The target is a DUF4258 domain-containing protein from Ignavibacteria, or possibly one domain of it. The site spans strands carrying R56, V61 and F75 and the helices and loops nearby.

Target sequence: MSNFILSEHAKKVITERKIDVKWIDQACRKPDHVDNDKKSINLEHRLKIITDYDNRVLRVVCNVESDPITIVTAFFDRRMKGELK

The binder is an antibody Fv with a heavy chain (HC) and a light chain (LC).

Starting sequences: VH: QVQLQESGPGLVKPSETLSLTCTVSGGSISNYAWSWIRQPPGKGLEWIGYIEYPDETYYNPSLKSRVTISVDTAKNQFSLNLNSVTAADTAVYYCARNYEYYGDSSSLYDHLDVWGQGTPVTVSS VL: DIVMTQSPLSLPVTPGEPASMSCRSSQSLQDIFGTSALDWYLQKPGQSPQLLIYLASNRFSGVSDRFSGSGSGTNFTLKISRVEAEDVGVYYCMQAHNGRFTFGPGTKVDIK

Predicted complex (target, then binder):
Amino acid sequence: MSNFILSEHAKKVITERKIDVKWIDQACRKPDHVDNDKKSINLEHRLKIITDYDNRVLRVVCNVESDPITIVTAFFDRRMKGELK
Amino acid sequence: QVQLQESGPGLVKPSETLSLTCTVSGGSISNYAWSWIRQPPGKGLEWIGYIEYPDETYYNPSLKSRVTISVDTAKNQFSLNLNSVTAADTAVYYCARNYEYYGDSSSLYDHLDVWGQGTPVTVSS
Amino acid sequence: DIVMTQSPLSLPVTPGEPASMSCRSSQSLQDIFGTSALDWYLQKPGQSPQLLIYLASNRFSGVSDRFSGSGSGTNFTLKISRVEAEDVGVYYCMQAHNGRFTFGPGTKVDIK
């Protein structure tokens, strides 16, 4: 069960970057790593290794002040590949 | 240290398929995205498309119906096929590496940090 | 689609003097975090393009501090504080905002 809202920016970048929403859901529910955003207290970065896509690392930026959480943006972070495990 | 080199025929007949290969040395193809760009004689640069390793492709909408970009991991190469060429496809063709830089920690964009030398292709009868 | 324009298309320069050129996009290149996805590339005569400035204002590794980029949103400027003969070439801006790349038409810089 997904429990998140996509912001308008997130909808745009998910389409542009061809990110499957199932991967967003995985990162939100069972992240492999969580960072706090350096500038905004209400944002978390939830990182998930996507085994179905060459073990690339999906970084999902979430506003956790809201319930359900709001997905602000998402992207595959090439620098993190192989770094979480 | 990473170097890119285009190869392929310099002359292609109209209506045929233009096929080019970019060989990557000094680095692995498996960690980046890889672009093709072209430049018609005396004109500006036109981005053709890129492939996000291993197989996700993104194409210039004006060329999308004719373009295929692919990777050969074993040869450390990526390739461009452009179908049904005309004289308008005469250009120097470049390959380039997409490398990401962060703006903010939440902003990530690709930049073309390494370019091949370019290979001229003429479409002529 | 995002349309990129540059002015001037031809820029005659005098060595030792400053030079400035502009790039404009049909839509804002700024994301919700304030980052503008705009690069500058230089193509010297007979050479491949090379990255100079990324994300509007960041100099790429090895690029002289004579080059500076500025601007945000839809309007961007590249400045050369003191032009040298080796700066001759065509300067292209490129947007990367929408998951695609679009180059401007270029500003050709030549010695007067």
């Amino acid at each position: 069960m997904s429990n998140f809202i996509l912001s308008e920016h997130a909808k745009k970048v998910i389409t542009e970057r061809k990110i499957d929403v199932k991967w967003i859901d995985q990162a939100c529910r069972k992240p492999d790593h969580v960072d706090n955003d350096k500038k905004s207290i209400n944002l978390e970065h939830r990182l998930k290794i996507i085994t179905d896509y060459d073990n690339r690392v999906l970084r999902v930026v979430c506003n956790v002040e809201s319930d359900p959480i709001t997905i602000v943006t998402a992207f595959f972070d090439r620098r993190m590949k192989g770094e979480l495990k | 240290q990473v170097q890119l080199q285009e190869s392929g025929p310099g002359l292609v007949k109209p209506s045929e398929t233009l096929s080019l290969t970019c060989t990557v040395s000094g680095g692995s193809i498996s960690n980046y995205a890889w672009s093709w760009i072209r430049q018609p004689p005396g004109k500006g640069l036109e981005w053709i498309g890129y492939i996000e390793y291993p197989d996700e492709t993104y194409y210039n909408p004006s060329l999308k119906s004719r373009v295929t970009i692919s990777v050969d991991t074993a040869k450390n190469q990526f390739s461009l096929n452009l179908n049904s060429v005309t004289a308008a496809d005469t250009a120097v063709y470049y390959c380039a590496r997409n490398y990401e830089y962060y703006g903010d920690s939440s902003s990530l964009y690709d930049h073309l940090d390494v370019w091949g030398q370019g290979t001229p292709v003429t479409v002529s009868s | 689609d995002i349309v990129m324009t540059q002015s001037p298309l031809s820029l005659p320069v005098t060595p030792g003097e400053p030079a400035s050129m502009s790039c404009r996009s049909s839509q804002s290149l700024q994301d919700i975090f304030g980052t503008s996805a705009l690069d500058w590339y230089l193509q010297k005569p007979g050479q491949s393009p090379q990255l100079l400035i990324y994300l509007a204002s960041n100099r790429f590794s090895g690029v002289s501090d004579r080059f500076s980029g500025s601007g945000s949103g839809t309007n961007f400027t590249l400045k050369i504080s003191r032009v040298e003969a080796e700066d001759v070439g065509v300067y292209y801006c490129m947007q990367a905002h929408n998951g695609r790349f679009t180059f401007g038409p270029g500003t050709k810089v030549d010695i007067k």

Numbering runs sequentially along each chain, and residues without HC or LC belong to the target. All structures and effects on binding here come from a prediction model, not from experiment. Each step is compared with the reference, the best design so far.

What happens with HC changes of S to T at position 30, Y to N at 53 and S to T at 106? By the model, binding becomes less likely. HC S106, in CDR-H3, hydrogen-bonds to D37 and H45 and packs against V61, whereas threonine only grazes them. Its extra methyl may crowd this spot, though the other changes, at positions with little or no contact, could contribute.

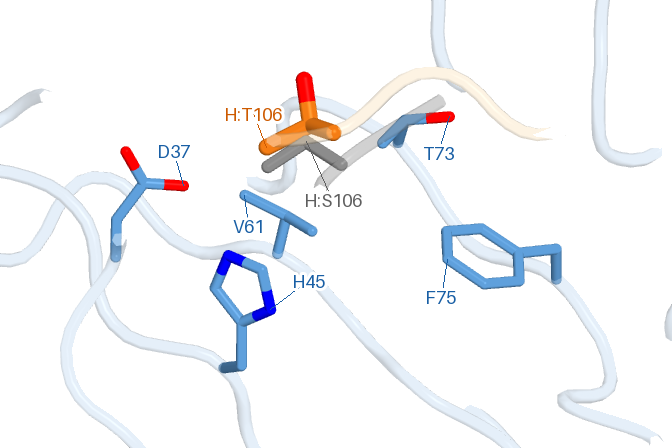
HC S to T at position 106 beside D37, H45 and V61, with the old side chain gray, the new one orange and target residues blue. Each close-up shows one of several predicted models, with close polar atoms joined by dashes; the text follows the consensus of the predictions, so the two can differ.

How about HC E to S at position 52, HC T to N at 57 and LC F to L at 33? This design is far less likely to bind, and the model cannot place it reliably. In the reference, HC E52 forms salt bridges with R56 and R78, HC T57 makes a backbone hydrogen bond to K18, and LC F33 rests on V72 and T73. Serine lacks the charge and leucine the ring, but their effects cannot be separated.

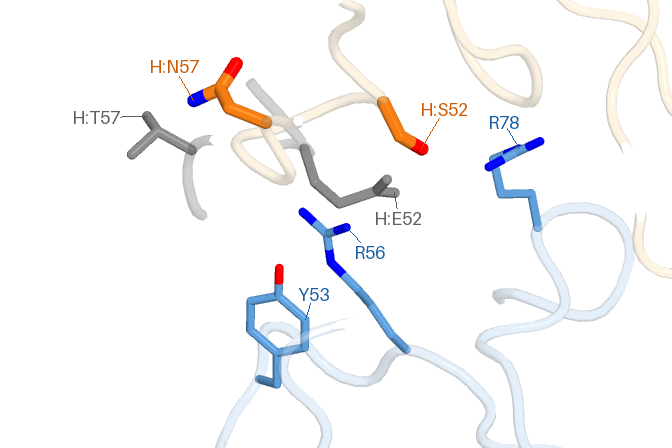
HC E to S at position 52 and T to N at 57, with target Y53, R56 and R78.

What follows from HC Y to F at position 99, HC L to Y at 108 and LC G to N at 99? The model finds binding more likely, and this becomes the reference. HC Y108 packs on F75 as leucine did, adding hydrogen bonds to R78 and the F76 backbone. LC N99 settles against E16, which glycine only brushed, while HC 99 stays marginal. Either new contact could explain the gain.

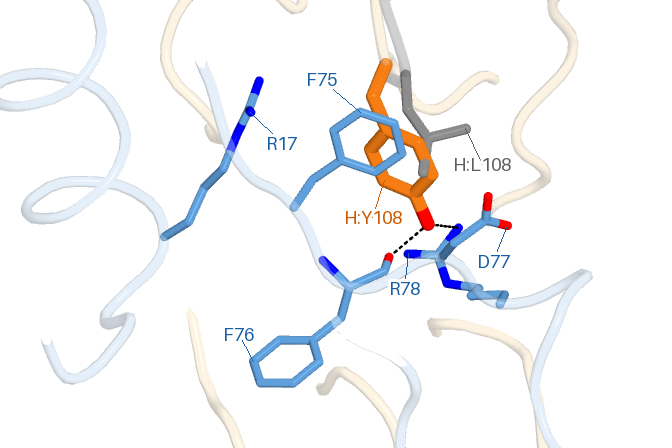
HC L to Y at position 108, with R17, F75, F76 and R78.

What of HC N to D at position 31 with HC D to E at 110? The pair is less likely to bind, by the model. HC 110 bridges to R78 with either acid, and HC 31 remains peripheral. HC E56 stops packing on K18 while other packing appears, so the contacts offer no clear explanation.

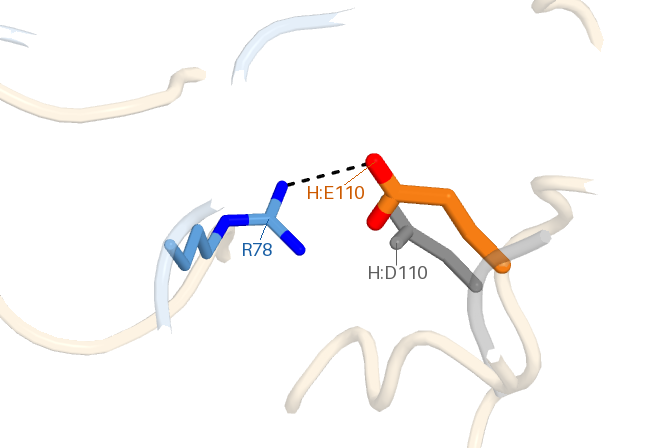
HC D to E at position 110, with R78.

What do LC I to F at position 32 and LC F to W at 33 do? The predicted likelihood of binding falls sharply. In CDR-L1, isoleucine lies against H9, a contact phenylalanine fails to keep. Tryptophan reaches L43 and V61 and retains T73, but leaves V72. Together the larger side chains seem to fit this hydrophobic patch poorly.

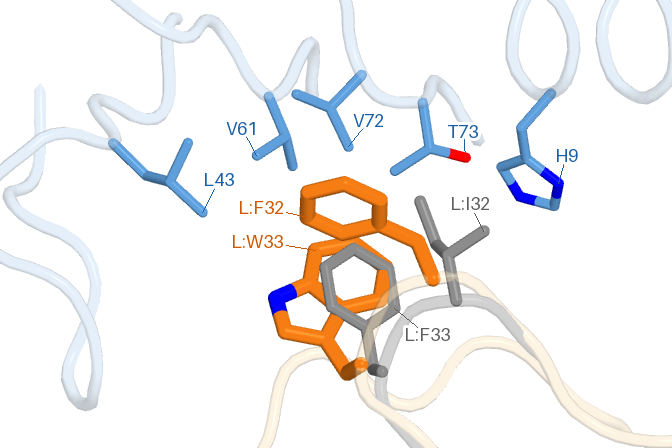
LC I to F at position 32 and F to W at 33, with H9, L43, V61, V72 and T73.

Where do HC D to Y at position 104, Y to A at 108 and D to Y at 110 lead? They leave a design far less likely to bind, with no dependable pose from the model. HC D104 only skims K39, but HC Y108 and HC D110 both hold R78. Removing both of those side chains is a plausible cause.

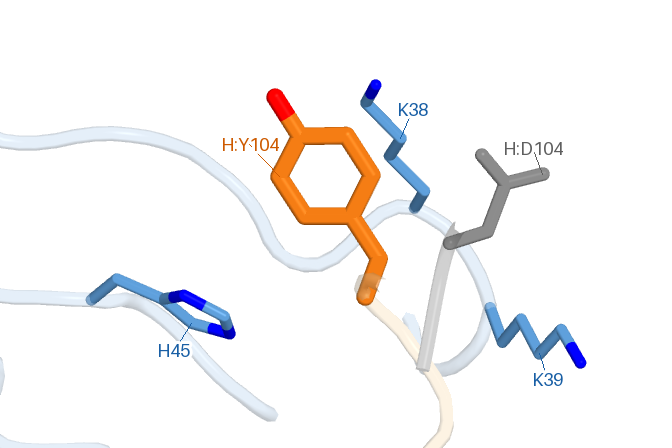
HC D to Y at position 104, laid onto the earlier design's pose, with K38, K39 and H45.

How do HC Y to F at position 108 and LC I to E at 32 fare? By the model, binding is much less likely. HC F108 packs on F75 and R78 but loses both of tyrosine's hydrogen bonds. LC E32 keeps H9 and even hydrogen-bonds to it. The cost of partly burying a charge may outweigh that bond, although neither change is tested alone.

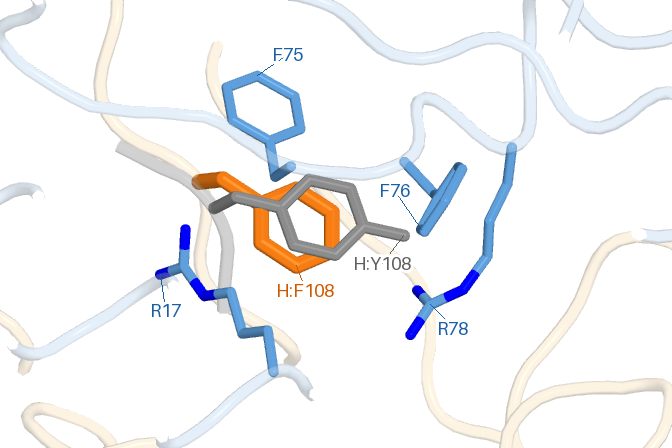
HC Y to F at position 108, with R17, F75, F76 and R78.

What comes of HC Y to D at position 58, E to Y at 100 and Y to D at 108? Binding again looks far less likely to the model. HC 58 loses its hold on K18 and the R17 backbone. HC 100 trades its R78 salt bridge for packing on F75 and D77. HC D108 stays on F75 and pairs with R17, but gives up its hydrogen bonds. The new salt bridge apparently cannot offset these losses.

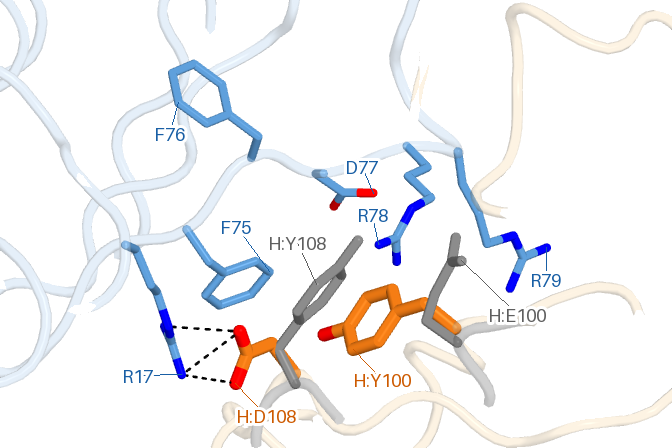
HC E to Y at position 100 and Y to D at 108, with R17, F75, D77 and R78.

And HC Y to I at position 53 with HC Y to G at 108? The model rates this less likely to bind. HC 53 is marginal before and after. Glycine, with no side chain, loses the packing on F75 and both hydrogen bonds. HC Y102 moves against F75, perhaps cushioning the loss.

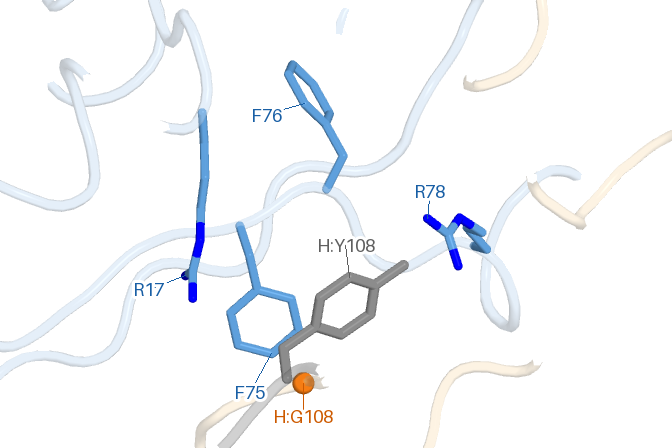
HC Y to G at position 108, with R17, F75, F76 and R78.

What is the effect of HC E to L at position 56 and HC Y to F at 58? The design is more likely to bind, by the model, and takes over as the reference. In CDR-H2, HC 56 gives up a salt bridge with K18 to pack on both R17 and K18. HC 58 swaps its K18 contact and its bond to the R17 backbone for packing on R17, which also gains a salt bridge with HC E52. Arginine and lysine have long hydrocarbon stems, which may suit nonpolar partners here.

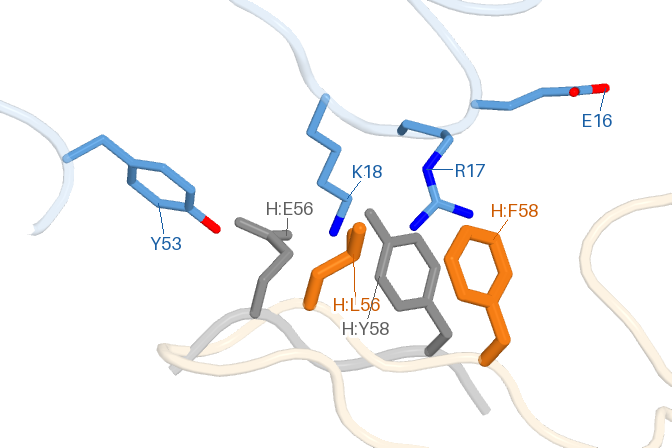
HC E to L at position 56 and Y to F at 58, with E16, R17 and K18.

What about HC F to N at position 58, HC D to S at 104 and LC N to D at 99? The model makes binding far less likely. HC 58 no longer packs on R17, nor HC 104 on K38. In the current reference, LC N99 hydrogen-bonds to both E16 and R17. Aspartate bridges to R17 but puts a negative charge beside E16, so a neutral amide probably serves this mixed pair better.

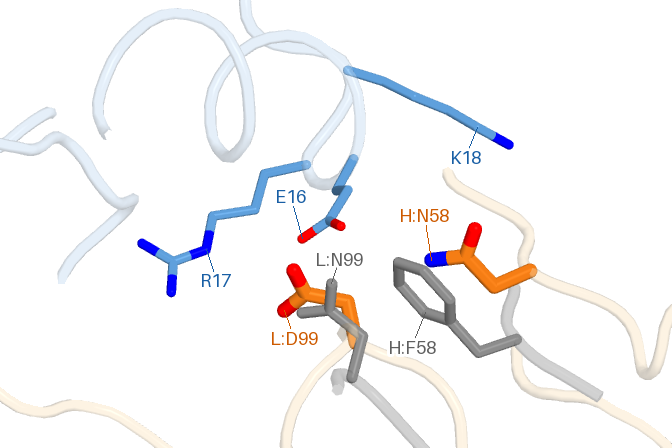
LC N to D at position 99 and HC F to N at 58, with E16, R17 and K18.

How does the design respond to HC N to Y at position 31 and HC D to G at 104? It becomes less likely to bind, by the model. HC 31 stays at the fringe, while HC 104 loses K38 and only brushes K39. HC E52 and HC L56 also let go of R17, so a loosened CDR-H3 may disturb contacts farther away.

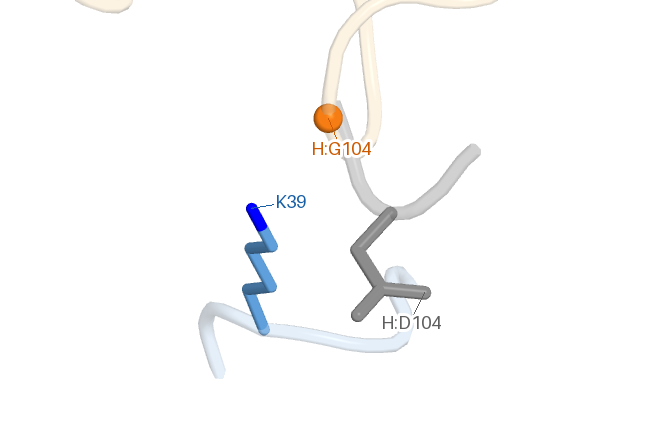
HC D to G at position 104, with K39 and the old binder laid onto the new pose.

What results from HC N to G at position 31, E to L at 52 and F to L at 99? Binding is predicted to be less likely. HC 31 and HC 99 contribute little contact either way. HC L52 packs on R56 and R78 and makes a backbone hydrogen bond to target Y53, but forfeits the salt bridges to R17, R56 and R78. This cluster of arginines seems to call for an acid.

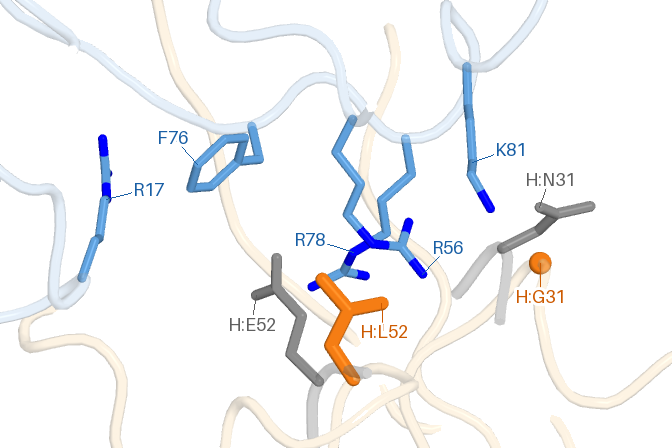
HC E to L at position 52 and N to G at 31, with R17, R56 and R78.

What happens with HC D to G at position 110 and LC N to Q at 99? The model judges binding much less likely. Glycine drops the R78 salt bridge, and the longer glutamine lies against E16 and R17 without asparagine's hydrogen bonds. The whole pose shifts, suggesting that one or both positions help seat the antibody.

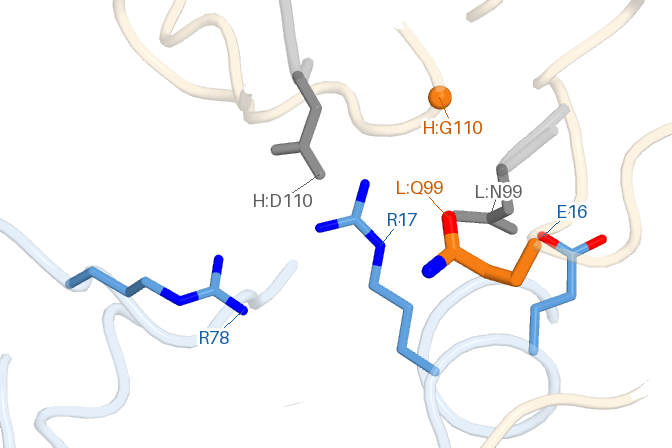
LC N to Q at position 99 and HC D to G at 110, with E16, R17 and R78.

How about HC Y to D at position 32 and HC Y to P at 108? By the model, this is more likely to bind, so it becomes the reference. HC 32 only grazes R78, before and after. Proline keeps F75 but loses the hydrogen bond to R78. Meanwhile HC N98 gains a backbone hydrogen bond to R78, and HC Y102 bonds to R59 and R79. Proline may stiffen CDR-H3 in a useful shape, or aspartate may suit the positive surroundings.

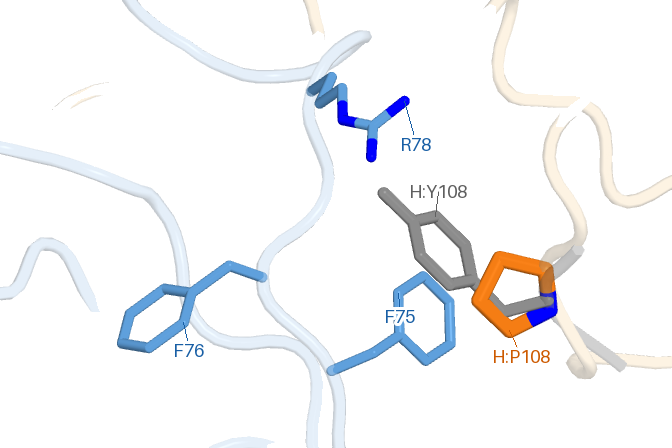
HC Y to P at position 108, with F75, F76 and R78.

What do HC N to D at position 31, P to Y at 108 and D to E at 110 bring? The modelled likelihood of binding drops. Tyrosine packs on F75 and R17 and hydrogen-bonds to R17, yet HC Y102 loses R59. HC 31 stays peripheral and HC 110 keeps R78. Those two changes already accompanied a drop, so tyrosine cannot be singled out.

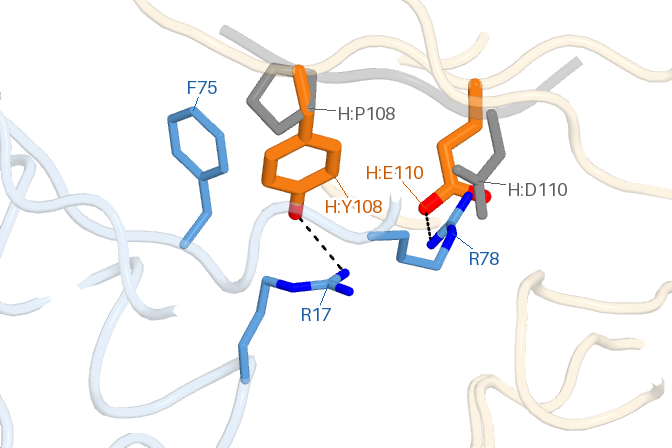
HC P to Y at position 108 and D to E at 110, with R17, F75 and R78.

And HC Y to F at position 101 with HC D to E at 110? This is less likely to bind, by the model. HC 101 has no lasting contact in either form. HC E110 still pairs with R78, but HC E100 loses its bridge there, and HC E52 and LC N99 lose their bonds to R17. The longer acid may upset this network, consistent with both earlier steps that introduced it.

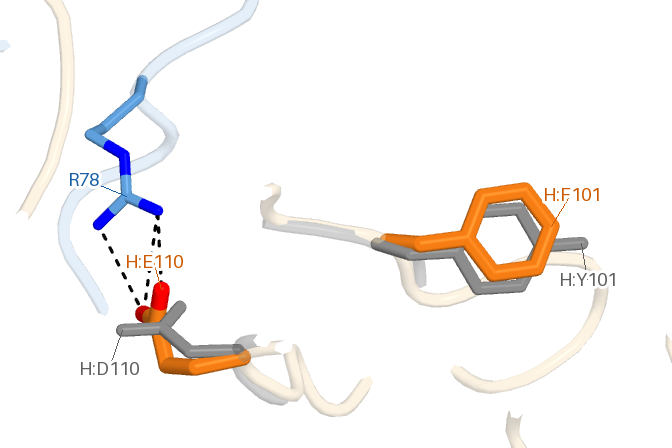
HC D to E at position 110 and Y to F at 101, with R78.

The best design overall is the reference with HC D32 and HC P108, which also carries HC L56, HC F58, HC F99 and LC N99. The model is confident of its interface and finds it far more likely to bind than the start.

Final sequences: VH: QVQLQESGPGLVKPSETLSLTCTVSGGSISNDAWSWIRQPPGKGLEWIGYIEYPDLTFYNPSLKSRVTISVDTAKNQFSLNLNSVTAADTAVYYCARNFEYYGDSSSPYDHLDVWGQGTPVTVSS VL: DIVMTQSPLSLPVTPGEPASMSCRSSQSLQDIFGTSALDWYLQKPGQSPQLLIYLASNRFSGVSDRFSGSGSGTNFTLKISRVEAEDVGVYYCMQAHNNRFTFGPGTKVDIK

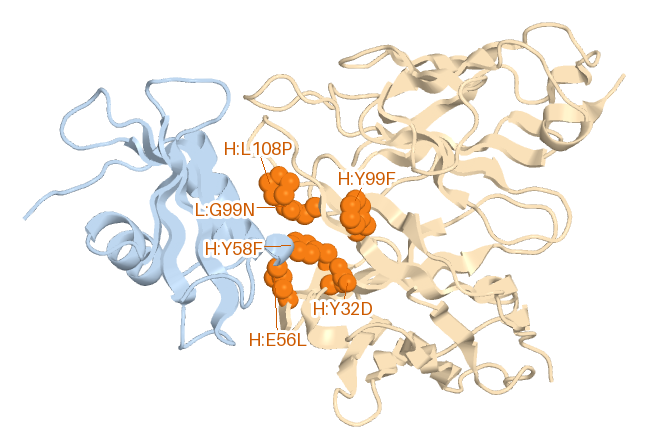
The final complex, with the target pale blue, the binder pale orange and side chains that differ from the start as orange spheres.

So what does this target want? Since the changes came in groups, the lessons are inferences. The predictions favor acids around R78: glutamate at HC 52, which also reaches R17 and R56, glutamate at HC 100 and the shorter aspartate at HC 110. They favor nonpolar side chains at HC 56 and HC 58 against R17 and K18, and asparagine at LC 99 to bond with both E16 and R17.

Along the strands, they favor proline at HC 108 on F75, serine at HC 106 for D37 and H45, and isoleucine and phenylalanine at LC 32 and LC 33. HC Y102, never varied, links R59, D77 and R79, while HC D104 rests on K38 and K39. The predictions argue against removing the acids around R78, shrinking HC 108 to glycine or alanine, enlarging the LC 32 and LC 33 pair, or placing a negative charge beside E16.